The target was the chemotaxis phosphatase CheX-like domain-containing protein from bacteria.

Target sequence: MNSADYKQLLKKAIIETIENLAFIQLIEAEDPRAFDSGPGYSQDMLSVYMPVKSEYGILIMSASNAILKETARNIFALEPDAEIGENVINDTVSELLNTVSGQFMRSLTPKDEFYELGLPVVGTFDLSNVNGESVSCAFETEHGDKLFISYIRISK

Starting minibinder sequence: GLTFREIVLRFLNKGIELAEEKFDDILEELDLDEEEFKEKFDNNIDFMKREVEDYNIQTKEQADKFIDRQKKRLKNLLRKLVAEAKAERR

In silico complex, binder last:
Amino acid sequence: MNSADYKQLLKKAIIETIENLAFIQLIEAEDPRAFDSGPGYSQDMLSVYMPVKSEYGILIMSASNAILKETARNIFALEPDAEIGENVINDTVSELLNTVSGQFMRSLTPKDEFYELGLPVVGTFDLSNVNGESVSCAFETEHGDKLFISYIRISK
Amino acid sequence: GLTFREIVLRFLNKGIELAEEKFDDILEELDLDEEEFKEKFDNNIDFMKREVEDYNIQTKEQADKFIDRQKKRLKNLLRKLVAEAKAERR
Repeated sequence: MNSADYKQLLKKAIIETIENLAFIQLIEAEDPRAFDSGPGYSQDMLSVYMPVKSEYGILIMSASNAILKETARNIFALEPDAEIGENVINDTVSELLNTVSGQFMRSLTPKDEFYELGLPVVGTFDLSNVNGESVSCAFETEHGDKLFISYIRISK
Repeated sequence: GLTFREIVLRFLNKGIELAEEKFDDILEELDLDEEEFKEKFDNNIDFMKREVEDYNIQTKEQADKFIDRQKKRLKNLLRKLVAEAKAERR
């Protein structure tokens, strides 16, 4: 399976997950660097990552606070005006990655084969010493809210 | 013993069936014949059925939270679609 195939499966998993859990349409961004570390981006984003143990892989996702709040309201059936705290946002981003990872790995994995996932960890994954093949997708909503996802197969 | 996924499937299959029946009843009661709303509902249910098969469940706590989340989500789906349909009629 080549990088373009991985990218298409990852894109499908994240778009379907966000559309169904948050009722938000994601529009693929033309420039993956839309998630640069500029002043306006880091204050509104939360990152989460997860090991894919069966492939020596890592799934990394970052989502704007607005996407996470809307997801939380829907999946936890919160009142429209309920205050959404940090713990709920952290749970939400973890639940999103749990859902996306299952959709992605099922579509990637033949029916008679096994895959093994780790647990989501809220935070940024240190890429400074990581070599491997990667695919990345960047998205925006109609309101300019951002989402980034990447899958890296780490070389030994 | 049952796997966590098998436990989740048993709890949620009946809930999904009931949600489908309630949605059909609501459409009839409100005299709503909007293909868009039925398509949105059906797509969400189809995704939920796939989600039940593939969600990363490794602990009992994850299974319990997942069941609770999906029940709340089904209730919210019905509320949201009904509200949108009523807003468009008016």

Nothing was measured in the laboratory; all structures and outcomes are computational predictions.

The Gln58→Glu and Arg69→Asn substitutions were predicted to reduce the binder's affinity sharply. Gln58, in a loop, had only grazed the target, whereas Arg69, in helix 3, had packed against target Ile75 and formed a salt bridge with Glu95. The mutant could not be positioned reliably, but losing that charge pair seemed the likelier cause.

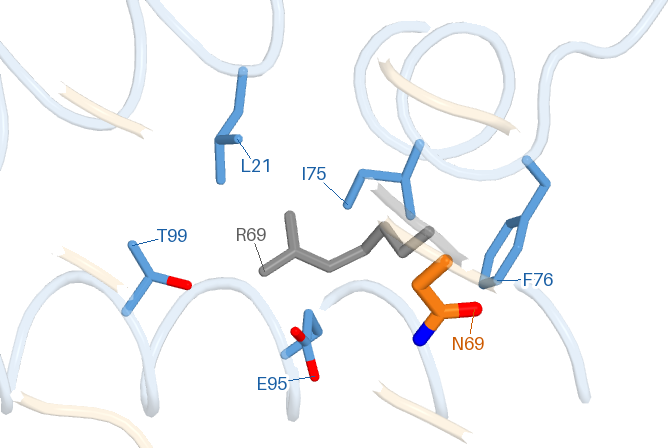
Arg69→Asn near target Ile75, Glu95 and Thr99, with the old side chain gray, the new one orange and target residues blue. These views use one predicted model apiece and draw its polar contacts as dashes; a bond that most other predictions lack is treated as absent in the text.

What Asp54→Asn, in helix 2, did to modelled binding was improve it. The amide still lay against target Gly102 and Arg106, but exchanged a salt bridge with Arg106 for a hydrogen bond to Gln103. A neutral hydrogen-bonding group apparently suited this site better than an acid, and the mutant became the incumbent.

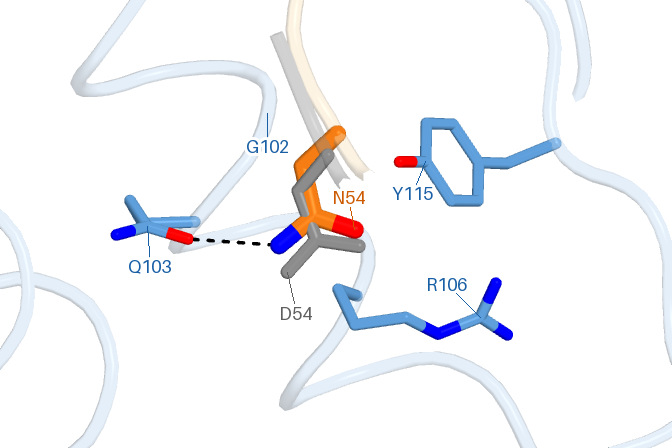
Asp54→Asn beside target Gly102, Gln103 and Arg106.

Lys72→Tyr with Asn76→Asp, both in helix 3, amounted to a large downgrade in predicted binding. Packing at position 72 shifted from target Phe76 to Ala77, and the aspartate lost the asparagine's hydrogen bond to target Asn74. Contacts with target Asn20, Leu21 and Phe23 also disappeared, suggesting that the pair had unsettled the wider interface.

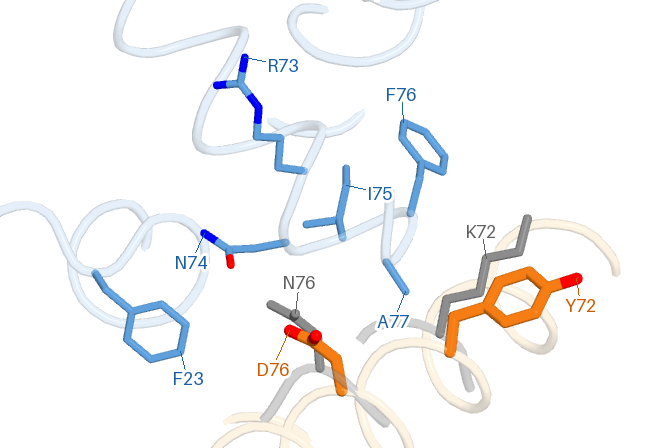
Lys72→Tyr and Asn76→Asp near target Asn74, Phe76 and Ala77.

After Glu51→Arg, in helix 2, computed binding was greatly reduced. The glutamate had packed against target Thr99 and hydrogen-bonded to it; with arginine, no dependable complex emerged. This site probably could not accommodate a longer side chain of opposite charge.

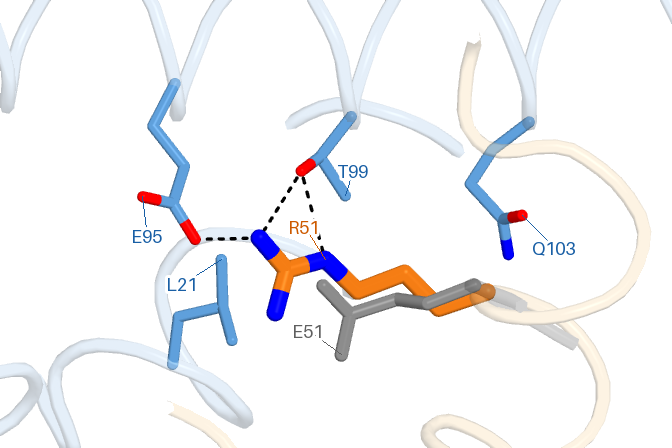
Glu51→Arg near target Glu95, Thr99 and Gln103.

Arg50→Gln with Tyr55→Arg was a predicted gain for binding. In helix 2, position 50 traded a salt bridge with target Glu16 for a hydrogen bond to Gln103. In the following loop, Arg55 replaced the tyrosine's hydrogen bonds to target Glu95 and Asn98 with a salt bridge to Glu95, while still packing on Asn98. Their contributions could not be separated, and both were carried forward.

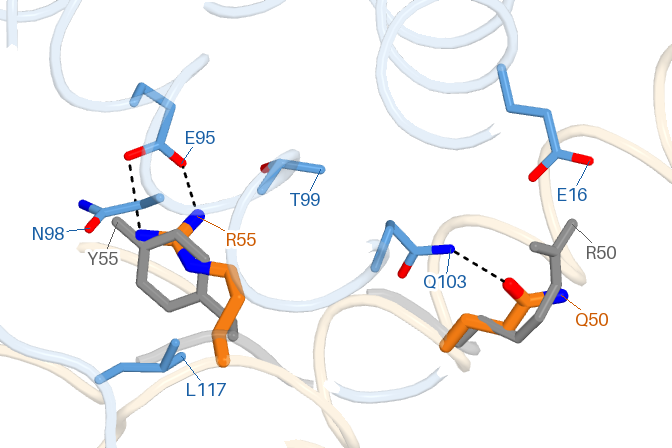
Arg50→Gln and Tyr55→Arg with target Glu16, Glu95, Asn98 and Gln103.

The Arg55→Lys mutant registered a large regression from the incumbent in predicted binding. Lysine kept the salt bridge with target Glu95 and hydrogen-bonded to Thr99, but no longer packed on Asn98, and the binder's Glu51 lost its own bond to Thr99. Charge alone thus seemed insufficient, with arginine's broad, flat guanidinium group perhaps fitting the surface better.

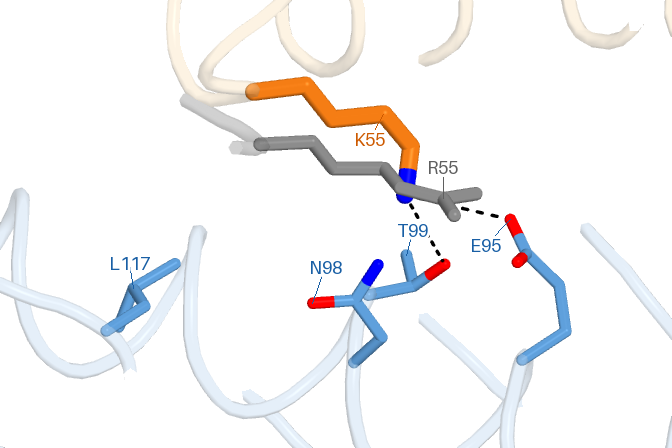
Arg55→Lys beside target Glu95, Asn98 and Thr99.

The Gln50→Leu and Glu51→Asn substitutions were predicted to lower affinity severely. These helix 2 residues had hydrogen-bonded to target Gln103 and Thr99, respectively. Leucine cannot make such a side-chain bond, and asparagine is shorter than glutamate and uncharged, but without a trustworthy model of the complex either explanation remained conjecture.

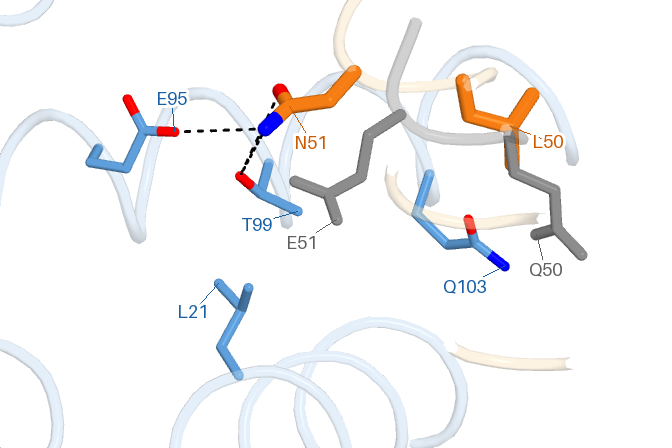
Gln50→Leu and Glu51→Asn near target Thr99 and Gln103.

The effect of Val8→Ala, in helix 1, was to improve computed binding. Neither residue made lasting contact with the target. Elsewhere, binder Asn44 gained a hydrogen bond to target Asn20, while binder Glu51 lost its bond to Thr99. The contacts offered no clear explanation, but Ala8 entered the incumbent.

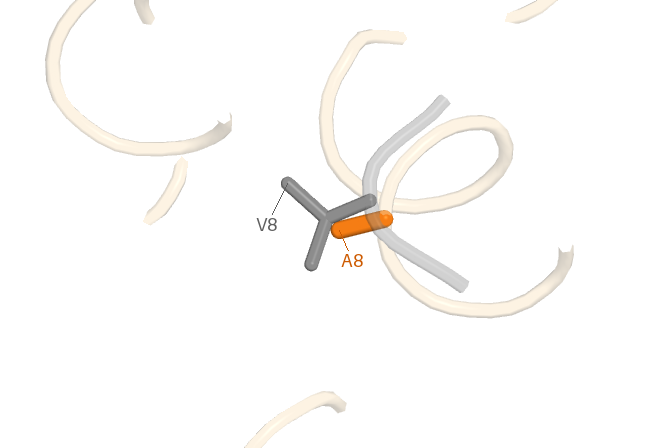
Val8→Ala, with no target residue close enough to be drawn.

Arg73→Met with Asn76→Ser, in helix 3, represented an upgrade in predicted binding. Arginine had packed on target Leu21 and Ile75; methionine additionally reached Phe23 and Asn74, as might be expected of a flexible, nonpolar side chain on a largely hydrophobic patch. The small serine nestled against target Asn74 and hydrogen-bonded to its backbone. Binder Glu51 and Arg69 also gained bonds to target Thr99. Both substitutions were retained, though neither was tested alone.

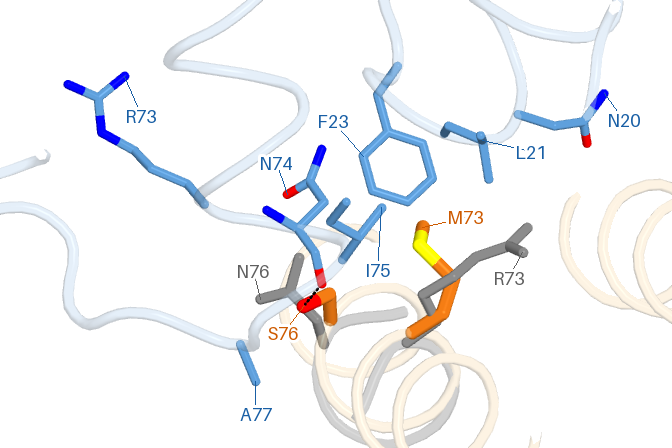
Arg73→Met and Asn76→Ser against target Leu21, Phe23, Asn74 and Ile75.

Following Arg69→Leu and Lys72→Asn, also in helix 3, modelled binding was reduced. Leucine preserved packing on target Ile75 but gave up the salt bridge with Glu95 and the hydrogen bond to Thr99. Asn72 kept the lysine's packing on target Phe76 and Ala77 and added a bond to the Ile75 backbone, which apparently did not compensate.

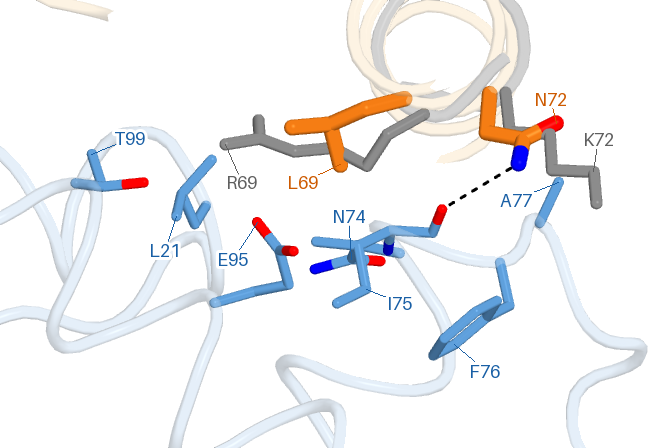
Arg69→Leu and Lys72→Asn near target Ile75, Phe76, Ala77 and Glu95.

Ala63→Val with Leu77→Tyr, both in helix 3, was a heavy predicted loss for binding. Position 63 had no persistent target contact in either form, and tyrosine packed on target Phe23 as leucine had. However, binder Glu51 lost its bond to target Thr99, and binder Asn54 its contacts with Gln103 and Arg106, so added bulk may have shifted the binder.

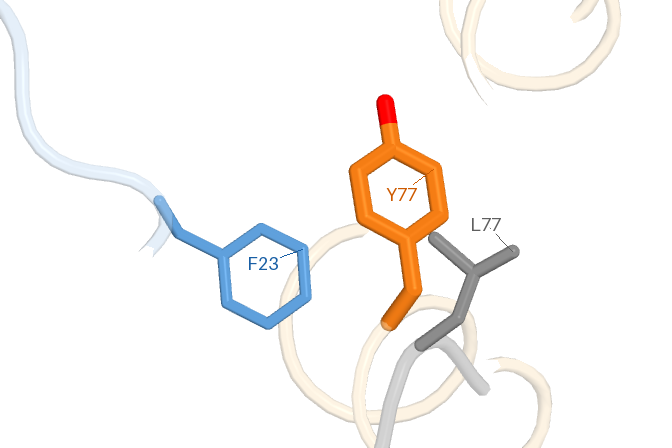
Leu77→Tyr beside target Phe23.

The Asn43→Lys and Arg69→Lys mutant fell behind the incumbent in computed binding. In helix 2, Lys43 gained a salt bridge with target Glu19, where asparagine had only brushed Asn20. Lys69 kept its packing and its salt bridge with target Glu95 but lost the hydrogen bond to Thr99, and binder Glu51 now lay near the like-charged Glu95. Arginine's richer hydrogen bonding may have been missed, although its replacement was not isolated.

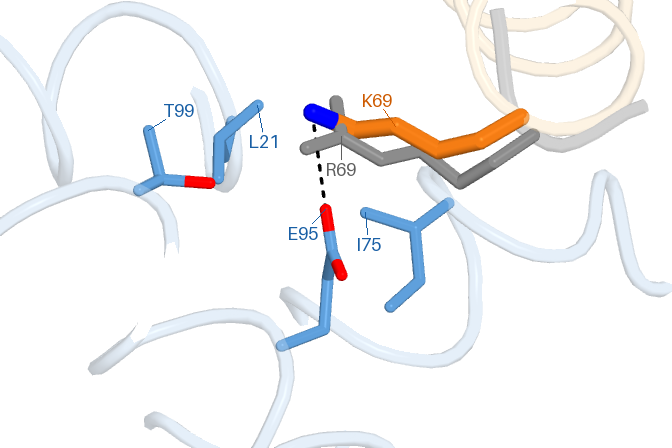
Arg69→Lys near target Ile75, Glu95 and Thr99.

The Glu51→Leu and Arg55→Ser substitutions were expected to weaken affinity greatly. Leucine, in helix 2, lost the glutamate's hydrogen bond to target Thr99 and scarcely reached the surface. Serine, in the loop, kept none of the arginine's contacts with target Glu95, Asn98 and Thr99. Together they probably removed too much of the polar network there.

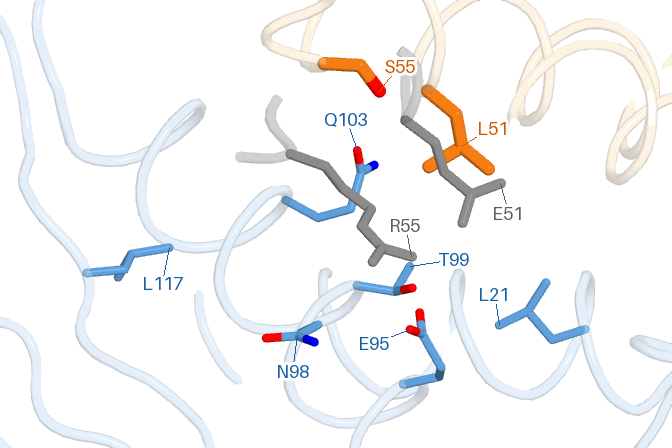
Glu51→Leu and Arg55→Ser near target Glu95, Asn98 and Thr99.

What Leu77→Tyr did on its own was reduce predicted binding steeply, so it did not need Val63 to do harm. Tyrosine again packed on target Phe23, but binder Met73 lost contact with that ring, and binder Arg55 no longer packed on target Asn98 or Thr99. The larger aromatic side chain may have crowded a site that leucine already filled.

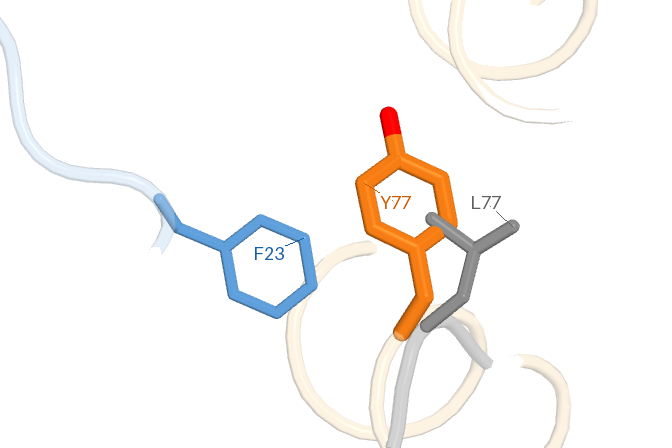
Leu77→Tyr against target Phe23.

Arg10→Lys, in helix 1, could be regarded as neutral for modelled binding. The substitution conserved charge at a position that did not stably engage the target in either form. Two contacts gained elsewhere brought no evident benefit, and the incumbent stood.

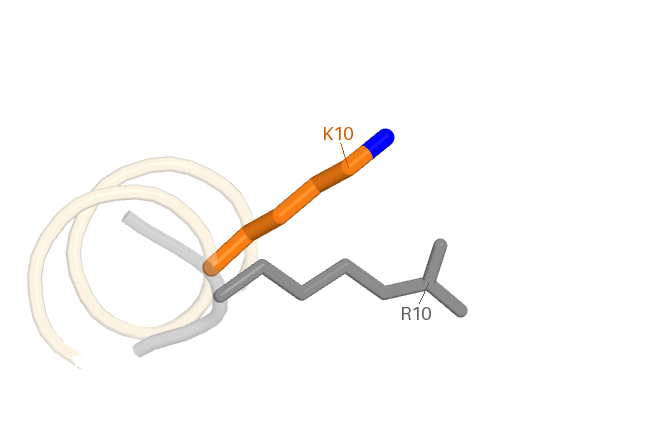
Arg10→Lys, with no target residue near enough to be shown.

After Gln50→His and Arg79→Met, predicted binding was weaker. Histidine, in helix 2, lost the glutamine's hydrogen bond to target Gln103, perhaps because its rigid ring could not adopt the same geometry. Methionine, in helix 3, gave up the arginine's glancing contacts with target Ala77, Leu78 and Glu79. Either could have been responsible.

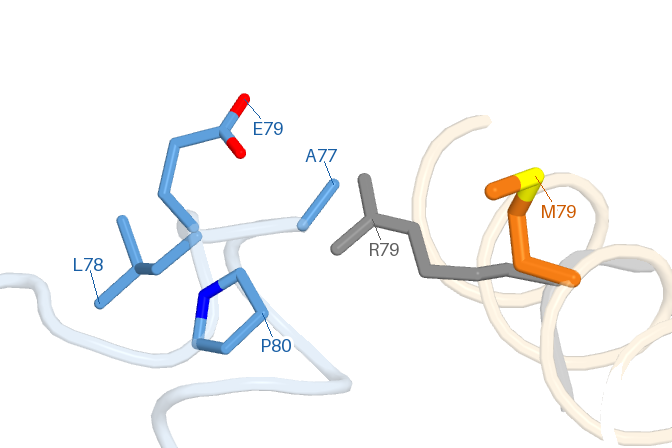
Arg79→Met near target Ala77, Leu78 and Glu79.

The best design overall therefore carried Val8→Ala, Arg50→Gln, Asp54→Asn, Tyr55→Arg, Arg73→Met and Asn76→Ser. Its interface was modelled with confidence, and its predicted binding far exceeded that of the starting design.

Final sequence: GLTFREIALRFLNKGIELAEEKFDDILEELDLDEEEFKEKFDNNIDFMKQEVENRNIQTKEQADKFIDRQKKMLKSLLRKLVAEAKAERR

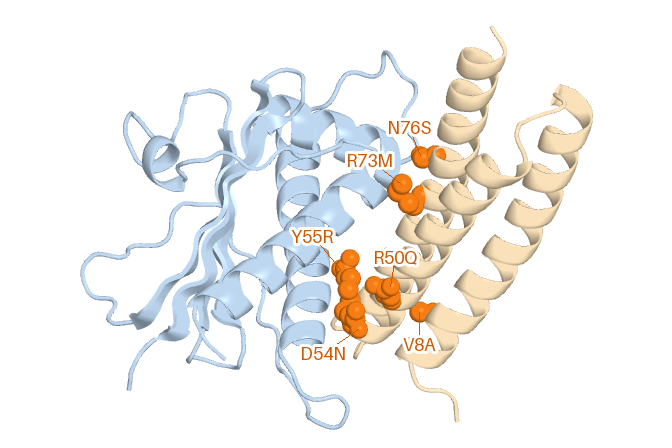
The final complex, with the target pale blue, the binder pale orange and side chains that differ from the start as orange spheres.

The predictions favored a binder that matched a polar and a hydrophobic region of this target. In the polar region, they favored arginines at binder positions 55 and 69 and glutamate at 51, gathered around target Glu95 and Thr99, with the neutral amides Gln50 and Asn54 bonding to target Gln103. In the hydrophobic region, they favored the nonpolar, nonaromatic Met73 and Leu77 against target Phe23, with a small polar Ser76 beside target Asn74. Binder Phe47, lying across target Leu21 and Thr99, Asn44, bonded to target Asn20, and Lys80, resting on target Phe23, also carried the interface but were never varied.

The clearest substitutions to avoid, each predicted to be damaging alone, were arginine at 51, lysine at 55 and tyrosine at 77. Every mutant that replaced Arg69 or Lys72 also fared worse, though always with a second substitution present. Salt bridges by themselves were a poor guide: the predictions favored side chains whose shape and hydrogen bonding fitted the surrounding contacts.